# Nanobody substitutions at the YedY interface

The target is the bacterial sulfoxide reductase catalytic subunit YedY.

Target sequence: MERLPPGQILTQRFPILTYGEEPEVSREAWRFALSGLVARPLTLTYEELLALPQVELTRDFHCVTRWSRLDVAWKGVRVRDLLERARPKEEAVAALVRSYGGYTTNLLLEDLLREDVILAHTLFGQPLPRERGGPVRLLVPHLYAWKSAKWVREIELLDHLELGFWERLGYHWRGDPWKEERFQEGPIPAASLRFRSRKEGP

Starting nanobody, numbered sequentially rather than by an antibody scheme: QVQLQESGGGLVQAGGSLRLSCTTSGFTSSLDIYSWFRQAPGEEREFVGRITSFSGQTRYADSVKGRFTISRDNAKNTFYLQMNSLKTEDTAVYYCAARNIVEVGPYWGQGTQVTVSS

Structure prediction before any mutation:
Amino acid sequence: MERLPPGQILTQRFPILTYGEEPEVSREAWRFALSGLVARPLTLTYEELLALPQVELTRDFHCVTRWSRLDVAWKGVRVRDLLERARPKEEAVAALVRSYGGYTTNLLLEDLLREDVILAHTLFGQPLPRERGGPVRLLVPHLYAWKSAKWVREIELLDHLELGFWERLGYHWRGDPWKEERFQEGPIPAASLRFRSRKEGP
Amino acid sequence: QVQLQESGGGLVQAGGSLRLSCTTSGFTSSLDIYSWFRQAPGEEREFVGRITSFSGQTRYADSVKGRFTISRDNAKNTFYLQMNSLKTEDTAVYYCAARNIVEVGPYWGQGTQVTVSS
């Protein structure tokens, strides 16, 4: 029975790791957009987020720096519910997630569609602290923690993979802890590729 | 270069079933997204469905949901379109397509005719 991914050590702590300055965005100023290859782009204020169906869930949290915290309790709104309202276009397969402060990370659309991926505003029954990504963060519990973007402001759907901040620096493009996908071992994918097969078939 | 070859098309009565196959060859890197499209005479090519190699997640056009199923056999470099409860509106040339996720567009097969008679 494996509850810890390969190379992880159990911790009862919940360390805070932040690159650069932490953005300050109040609940009142917070805005979120679901954009790109969607038929119905949407925007949310914090109050509108709280008015949507809420979910409480407990999930393990896995950091690429080899620690895992088990049984982390969250509350928020399922991203799949937002995607259902926005109606992803057929060509959408990936997303670029953007945060206040300029952080980005990429995700597969299929990863965003999992039932336990949420926009989280509550941690252990308390408002999400600024240093942990408050007022709202993305939670992607099945991937390494850098995919759970703090201070999330936008998810843009794309028909190809565009790398985010850490991925451009050599971190694995997907970051699956169970496959120990910490670093990209091959060439980093180009930001965009020319449409290779624009010609129609026979 | 990647080559895709469809097979399994033909004539079938409404309400019937047909399974299309697409064999891929000649690829040097992973293919990640495997799709079926179709084109009826005088119409634009339309998306039918896709499956990914990552989790096996599928997506289907609304017009075929519940009737069509896509699957893969990675060992045979082949993916399939199982078409059930066929309707005359399903008559089209069916194309398979595959691509790496970093590419915008796919490699295309040559197409196979499916004709559904009433």

All structures here are predictions, and the effect of each substitution is inferred from the modelled interface rather than measured.

## Trial 1

What does E103Y, in the nanobody's CDR3, do to the starting design?

Result: Computed binding goes down. E103 only grazes target D159 and H160, and with tyrosine the nanobody cannot be placed reliably. Removing a negative charge near an aspartate might seem helpful, so the contacts do not explain the loss. The starting design remains the running best.

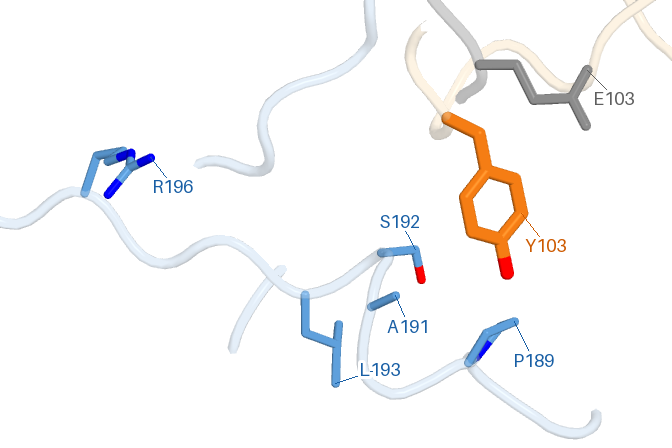
E103Y near target P189, S192 and R196, with the old side chain gray, the new one orange and target residues blue. In every panel, a dashed line is a polar contact in that particular model; the text counts only contacts that most of the models share.

## Trial 2

How does the design respond to R50Q in CDR2?

Result: There is a large drop in computed binding. R50 hydrogen-bonds to the backbone of target E90 and A92 and rests against target V93. The variant has no dependable pose, but the shorter, neutral glutamine probably cannot span both backbone sites. R50 stays.

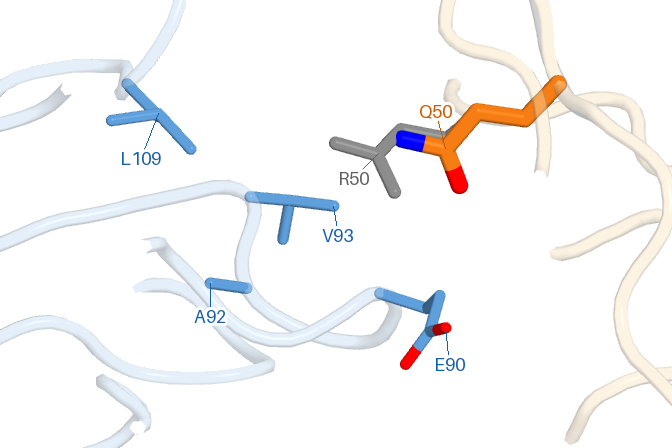
R50Q overlaid on the earlier design's pose, beside target E90, A92 and V93.

## Trial 3

What happens when F54R in CDR2 comes with V102M and V104M in CDR3?

Result: Computed binding falls steeply. In the running best, F54 lies against target L108, E110 and W173, V102 meets target L161 and P189, and V104 brushes target D159, H160 and F195. The variant's placement is too uncertain to show new contacts. Putting a charge on F54's largely nonpolar patch may be costly, but the three effects cannot be separated. None of the substitutions is kept.

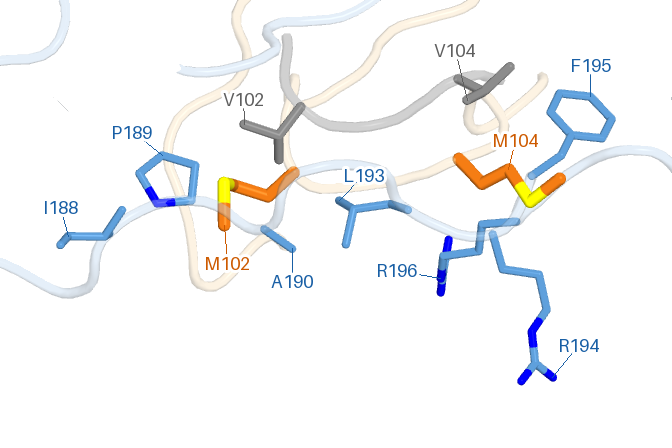
V102M and V104M overlaid on the earlier design's pose, near target P189, L193 and F195.

## Trial 4

What is the effect of V104R in CDR3?

Result: Computed binding goes up. Where valine only skims target D159, H160 and F195, arginine settles against H160, and the nanobody shifts its pose. A long, positive side chain plausibly suits this loop, with acidic D159 nearby, although no salt bridge appears at this stage. V104R joins the running best.

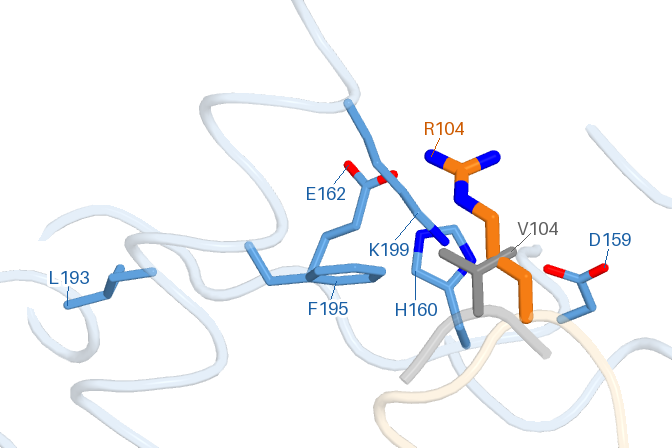
V104R beside target D159, H160, E162 and F195.

## Trial 5

Two positions away in CDR3, what does V102F do?

Result: It raises computed binding. In the running best, V102 touches only target L161. Phenylalanine keeps that contact and reaches target L163, W173, P189 and S192, while the nanobody's I101 gains contact with target L108. The ring appears to fill a mostly hydrophobic surface that valine is too small to cover. V102F is carried forward with V104R.

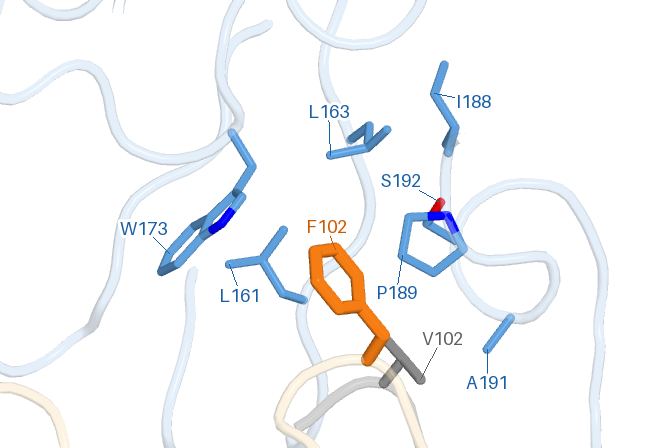
V102F among target L161, L163, W173, P189 and S192.

## Trial 6

How does R59S in CDR2 compare with the running best?

Result: Computed binding is lower. R59 donates hydrogen bonds to the backbone of target P88 and K89 and leans on target E90, whereas serine makes no lasting contact. It is probably too short to reach this loop, and R59 is retained.

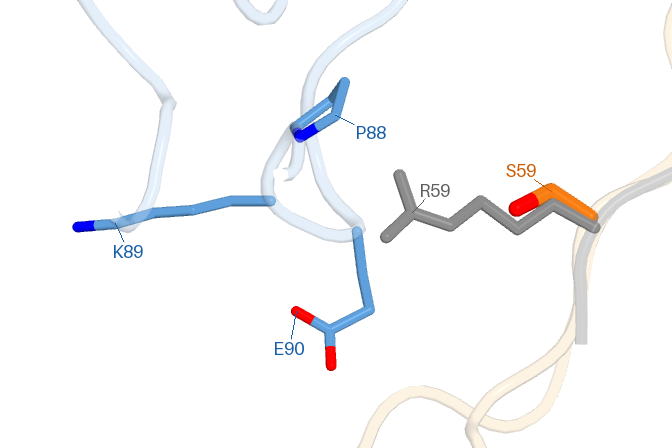
R59S beside target P88, K89 and E90.

## Trial 7

What follows from Q57K in CDR2?

Result: Computed binding declines. Q57 rests on target E110, which lysine hardly touches despite its opposite charge. The nanobody's F54 also loses contact with E110, and S55 loses its backbone hydrogen bond to it. This suggests that the loop's fit around the glutamate matters more than an added positive charge. The substitution is dropped.

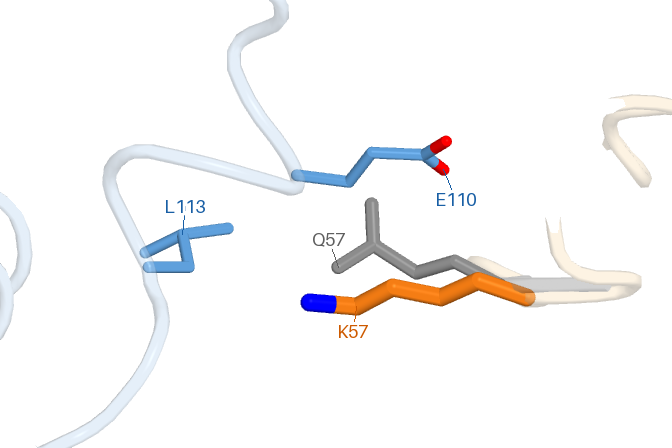
Q57K near target E110 and L113.

## Trial 8

What does I101W in CDR3 do?

Result: Computed binding goes down sharply. Tryptophan keeps isoleucine's contacts with target V93, L108 and L161, including the backbone-to-backbone hydrogen bond with L161, and adds target W173. Elsewhere, the nanobody's R50 loses target V93, and F54 loses target L108 and W173 while picking up R174. The bulky indole seems to gain its contact by crowding its neighbours. I101 stays.

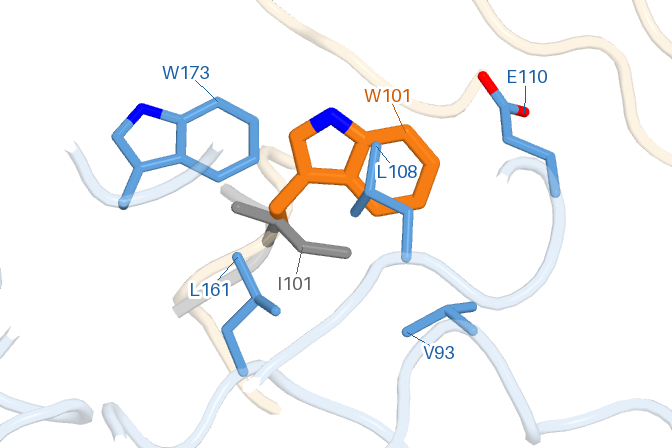
I101W among target V93, L108, L161 and W173.

## Trial 9

How do S55T and Q57A in CDR2 fare together with G105S in CDR3?

Result: Together they push computed binding up. T55 keeps serine's side-chain and backbone hydrogen bonds to target E110 and also packs against it. A57 still touches E110, and the nanobody's T52 gains packing there, though I101 loses target L108. Position 105 has no stable target contact before or after. A snugger fit around E110 is a plausible reason, but no single substitution can take the credit. All three enter the running best.

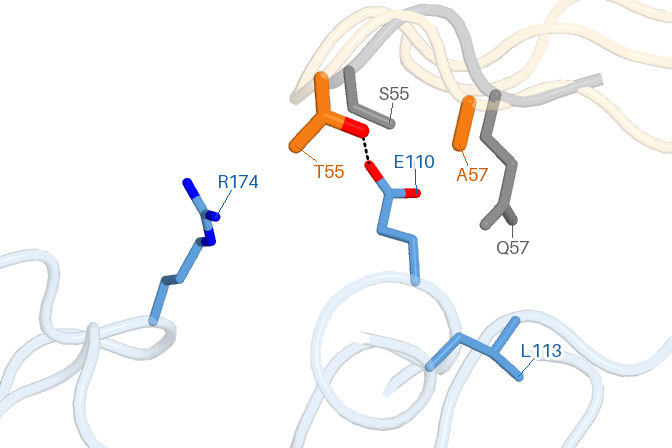
S55T and Q57A near target E110, L113 and R174.

## Trial 10

What changes with I101L, an exchange of isomers in CDR3?

Result: Computed binding drops. Leucine preserves the packing and backbone hydrogen bond with target L161, but trades target V93 for L108 and W173. The nanobody's F54 also loses target E110. As with tryptophan, contact with W173 comes with a disturbance of F54, suggesting that isoleucine's shape fits better among its neighbours. I101 is kept.

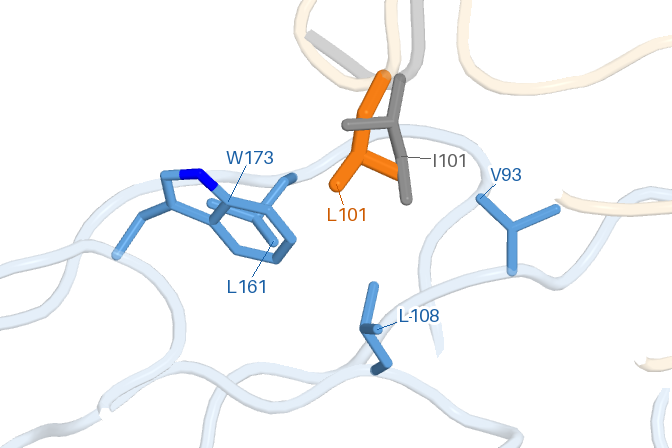
I101L among target V93, L108, L161 and W173.

## Trial 11

What comes of combining I33V in CDR1 with T52L and A57S in CDR2?

Result: Computed binding ends up far lower. V33 loses isoleucine's faint touch on target V93. L52 lacks the hydroxyl with which threonine hydrogen-bonds to target E110, and only grazes that residue. S57 adds a hydrogen bond to E110, but the nanobody's F54 loses its contact there and T55 its backbone hydrogen bond. Disruption around E110 is a likely cause, though it cannot be assigned to one substitution. The running best is unchanged.

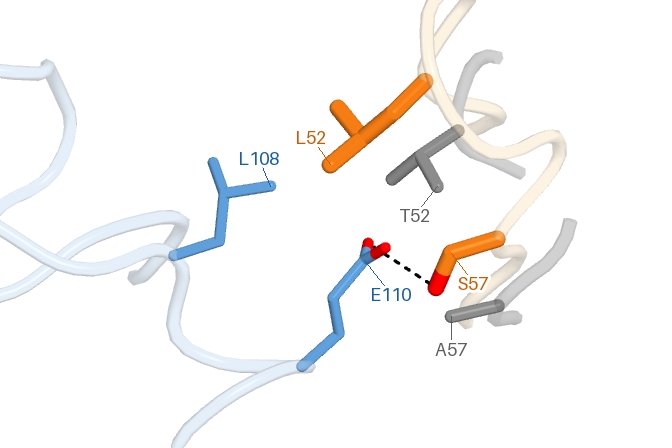
A57S and T52L beside target L108 and E110.

## Trial 12

What happens when T55S restores the starting residue at this CDR2 position?

Result: Computed binding holds about level. Serine makes both hydrogen bonds to target E110 and gives up only threonine's packing. The extra methyl group therefore seems to matter little, and S55T alone is unlikely to explain trial 9. The running best keeps T55.

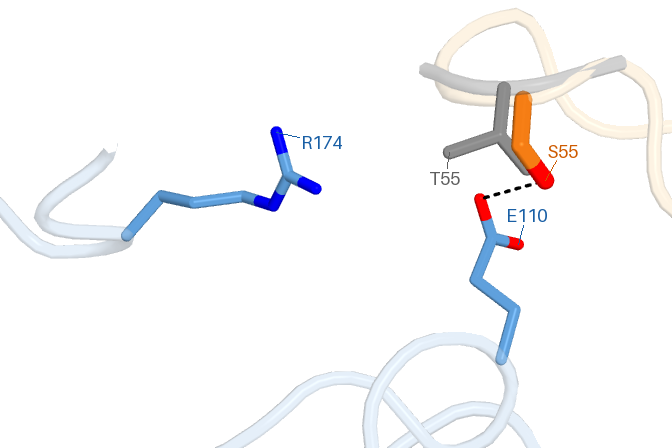
T55S near target E110 and R174.

## Trial 13

How does the design take R104N in CDR3?

Result: Computed binding is essentially unchanged. In the running best, R104 lies against target D159 and H160 and now forms a salt bridge with D159. Asparagine touches both without the bridge, and the nanobody's I101 regains target L108. Contact from a polar side chain may thus count for more here than charge. R104 remains.

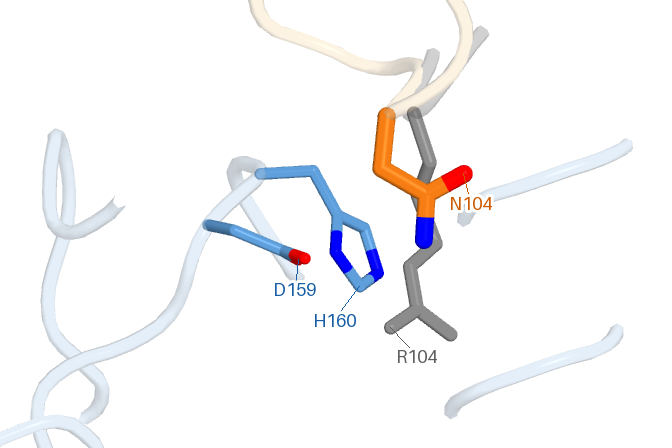
R104N beside target D159 and H160.

## Trial 14

What is the joint effect of I33M, R50N and R99H, one in each CDR?

Result: Computed binding goes far down. Beforehand, I33 brushes target V93, R50 hydrogen-bonds to the backbone of target E90 and A92, and R99 to that of target D159. No reliable pose emerges for the variant. Losing both arginines' backbone bonds is a reasonable explanation, though this trial isolates neither. All three substitutions are set aside.

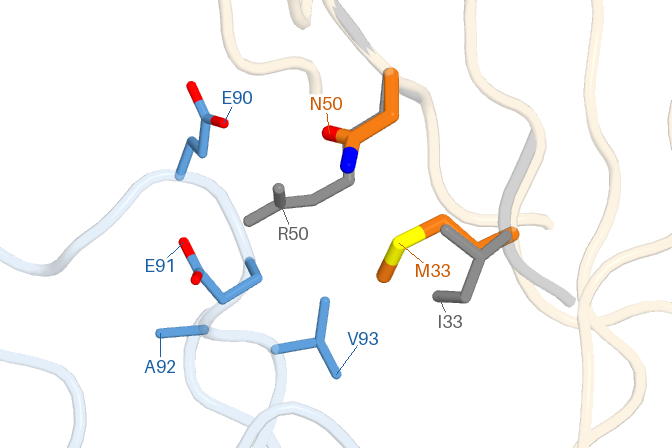
R50N and I33M overlaid on the earlier design's pose, near target E90, A92 and V93.

## Trial 15

Where does F102L in CDR3 leave the design?

Result: Computed binding decreases. Leucine holds on to target L161 but loses phenylalanine's contacts with L163, W173, P189 and S192. It resembles the earlier valine, which suggests that hydrophobicity is not enough without the ring's breadth. F102 stays.

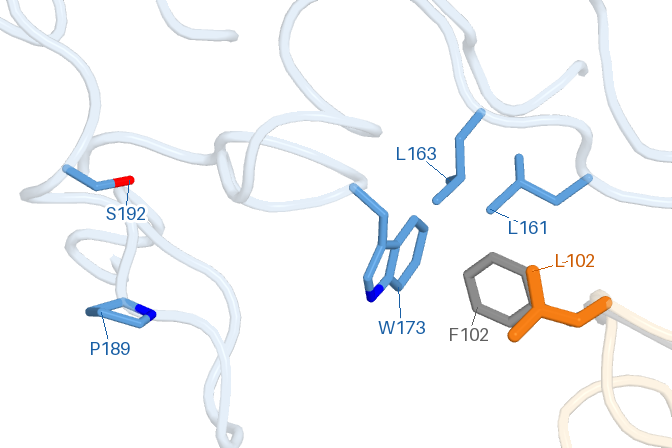
F102L among target L161, L163, W173, P189 and S192.

## Trial 16

What does R99H in CDR3 do on its own?

Result: It sends computed binding sharply down. Arginine's hydrogen bond to the backbone of target D159 disappears, and histidine finds no consistent contact. The nanobody's F54 loses target E110 and R59 loses its packing on target E90, although I101 gains target L108. Arginine's reach probably helps seat the wider interface, and R99 is retained.

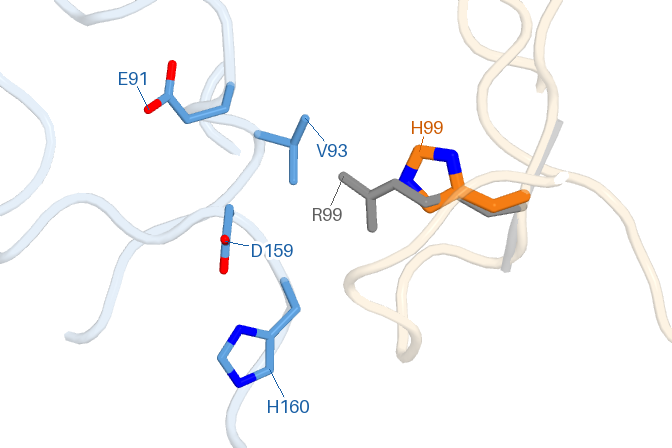
R99H near target E91, V93, D159 and H160.

## Trial 17

How does R50W in CDR2 fare?

Result: Computed binding goes down. Tryptophan still touches target V93 and hydrogen-bonds to the backbone of E90, but the bond to A92 is gone. Its single ring NH apparently cannot replace arginine's several donors. Taken with R50Q, this points to a need for both length and multiple donors. R50 stays.

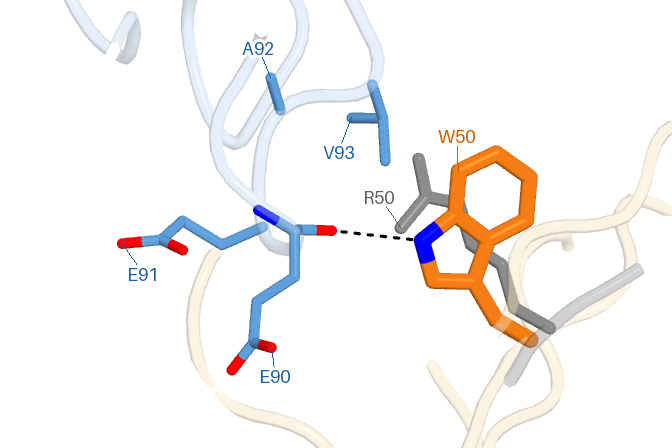
R50W beside target E90, A92 and V93.

## The overall best design

The best design comes from trial 9 and carries S55T, Q57A, V102F, V104R and G105S. Its computed binding is far above that of the start, and its interface is predicted with confidence.

Final sequence: QVQLQESGGGLVQAGGSLRLSCTTSGFTSSLDIYSWFRQAPGEEREFVGRITSFTGATRYADSVKGRFTISRDNAKNTFYLQMNSLKTEDTAVYYCAARNIFERSPYWGQGTQVTVSS

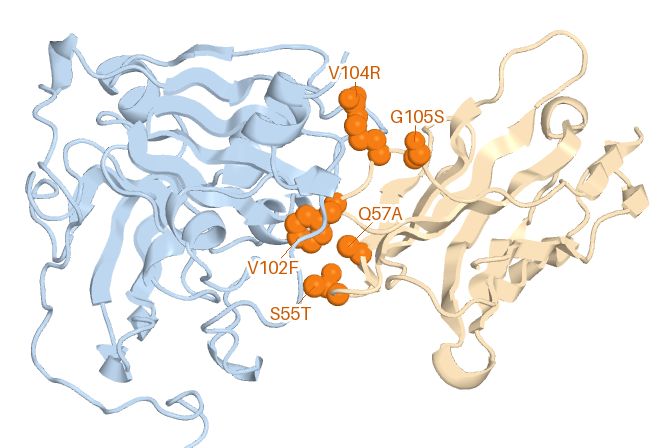
The whole final complex, with the target pale blue, the nanobody pale orange and side chains that differ from the start as orange spheres.

## What does YedY want from a binder?

The predictions favor arginine at nanobody positions 50, 59 and 99, where it hydrogen-bonds to the backbone of target loops: R50 to E90 and A92, R59 to P88 and K89, and R99 to D159. Every replacement tried lowers computed binding.

On the target's hydrophobic surface, they favor particular shapes. Nanobody F102 covers target L161, L163, W173 and P189 more fully than valine or leucine does, and I101 sits against target V93 and L161. F54 lies on target L108 and W173, though it is never changed alone.

Around target E110, the favored arrangement has small hydroxyl-bearing residues, T52 and either threonine or serine at 55, with alanine at 57. The evidence for T52 and A57 comes from combined substitutions. Beside target D159 and H160, arginine and asparagine serve about equally at nanobody position 104.

The predictions argue against shortening the backbone-binding arginines, shrinking F102, placing leucine or tryptophan at 101, or putting lysine at 57. They also disfavor tyrosine at 103, for reasons the contacts leave open. In these models, a new contact tends not to pay when it costs neighbouring residues theirs.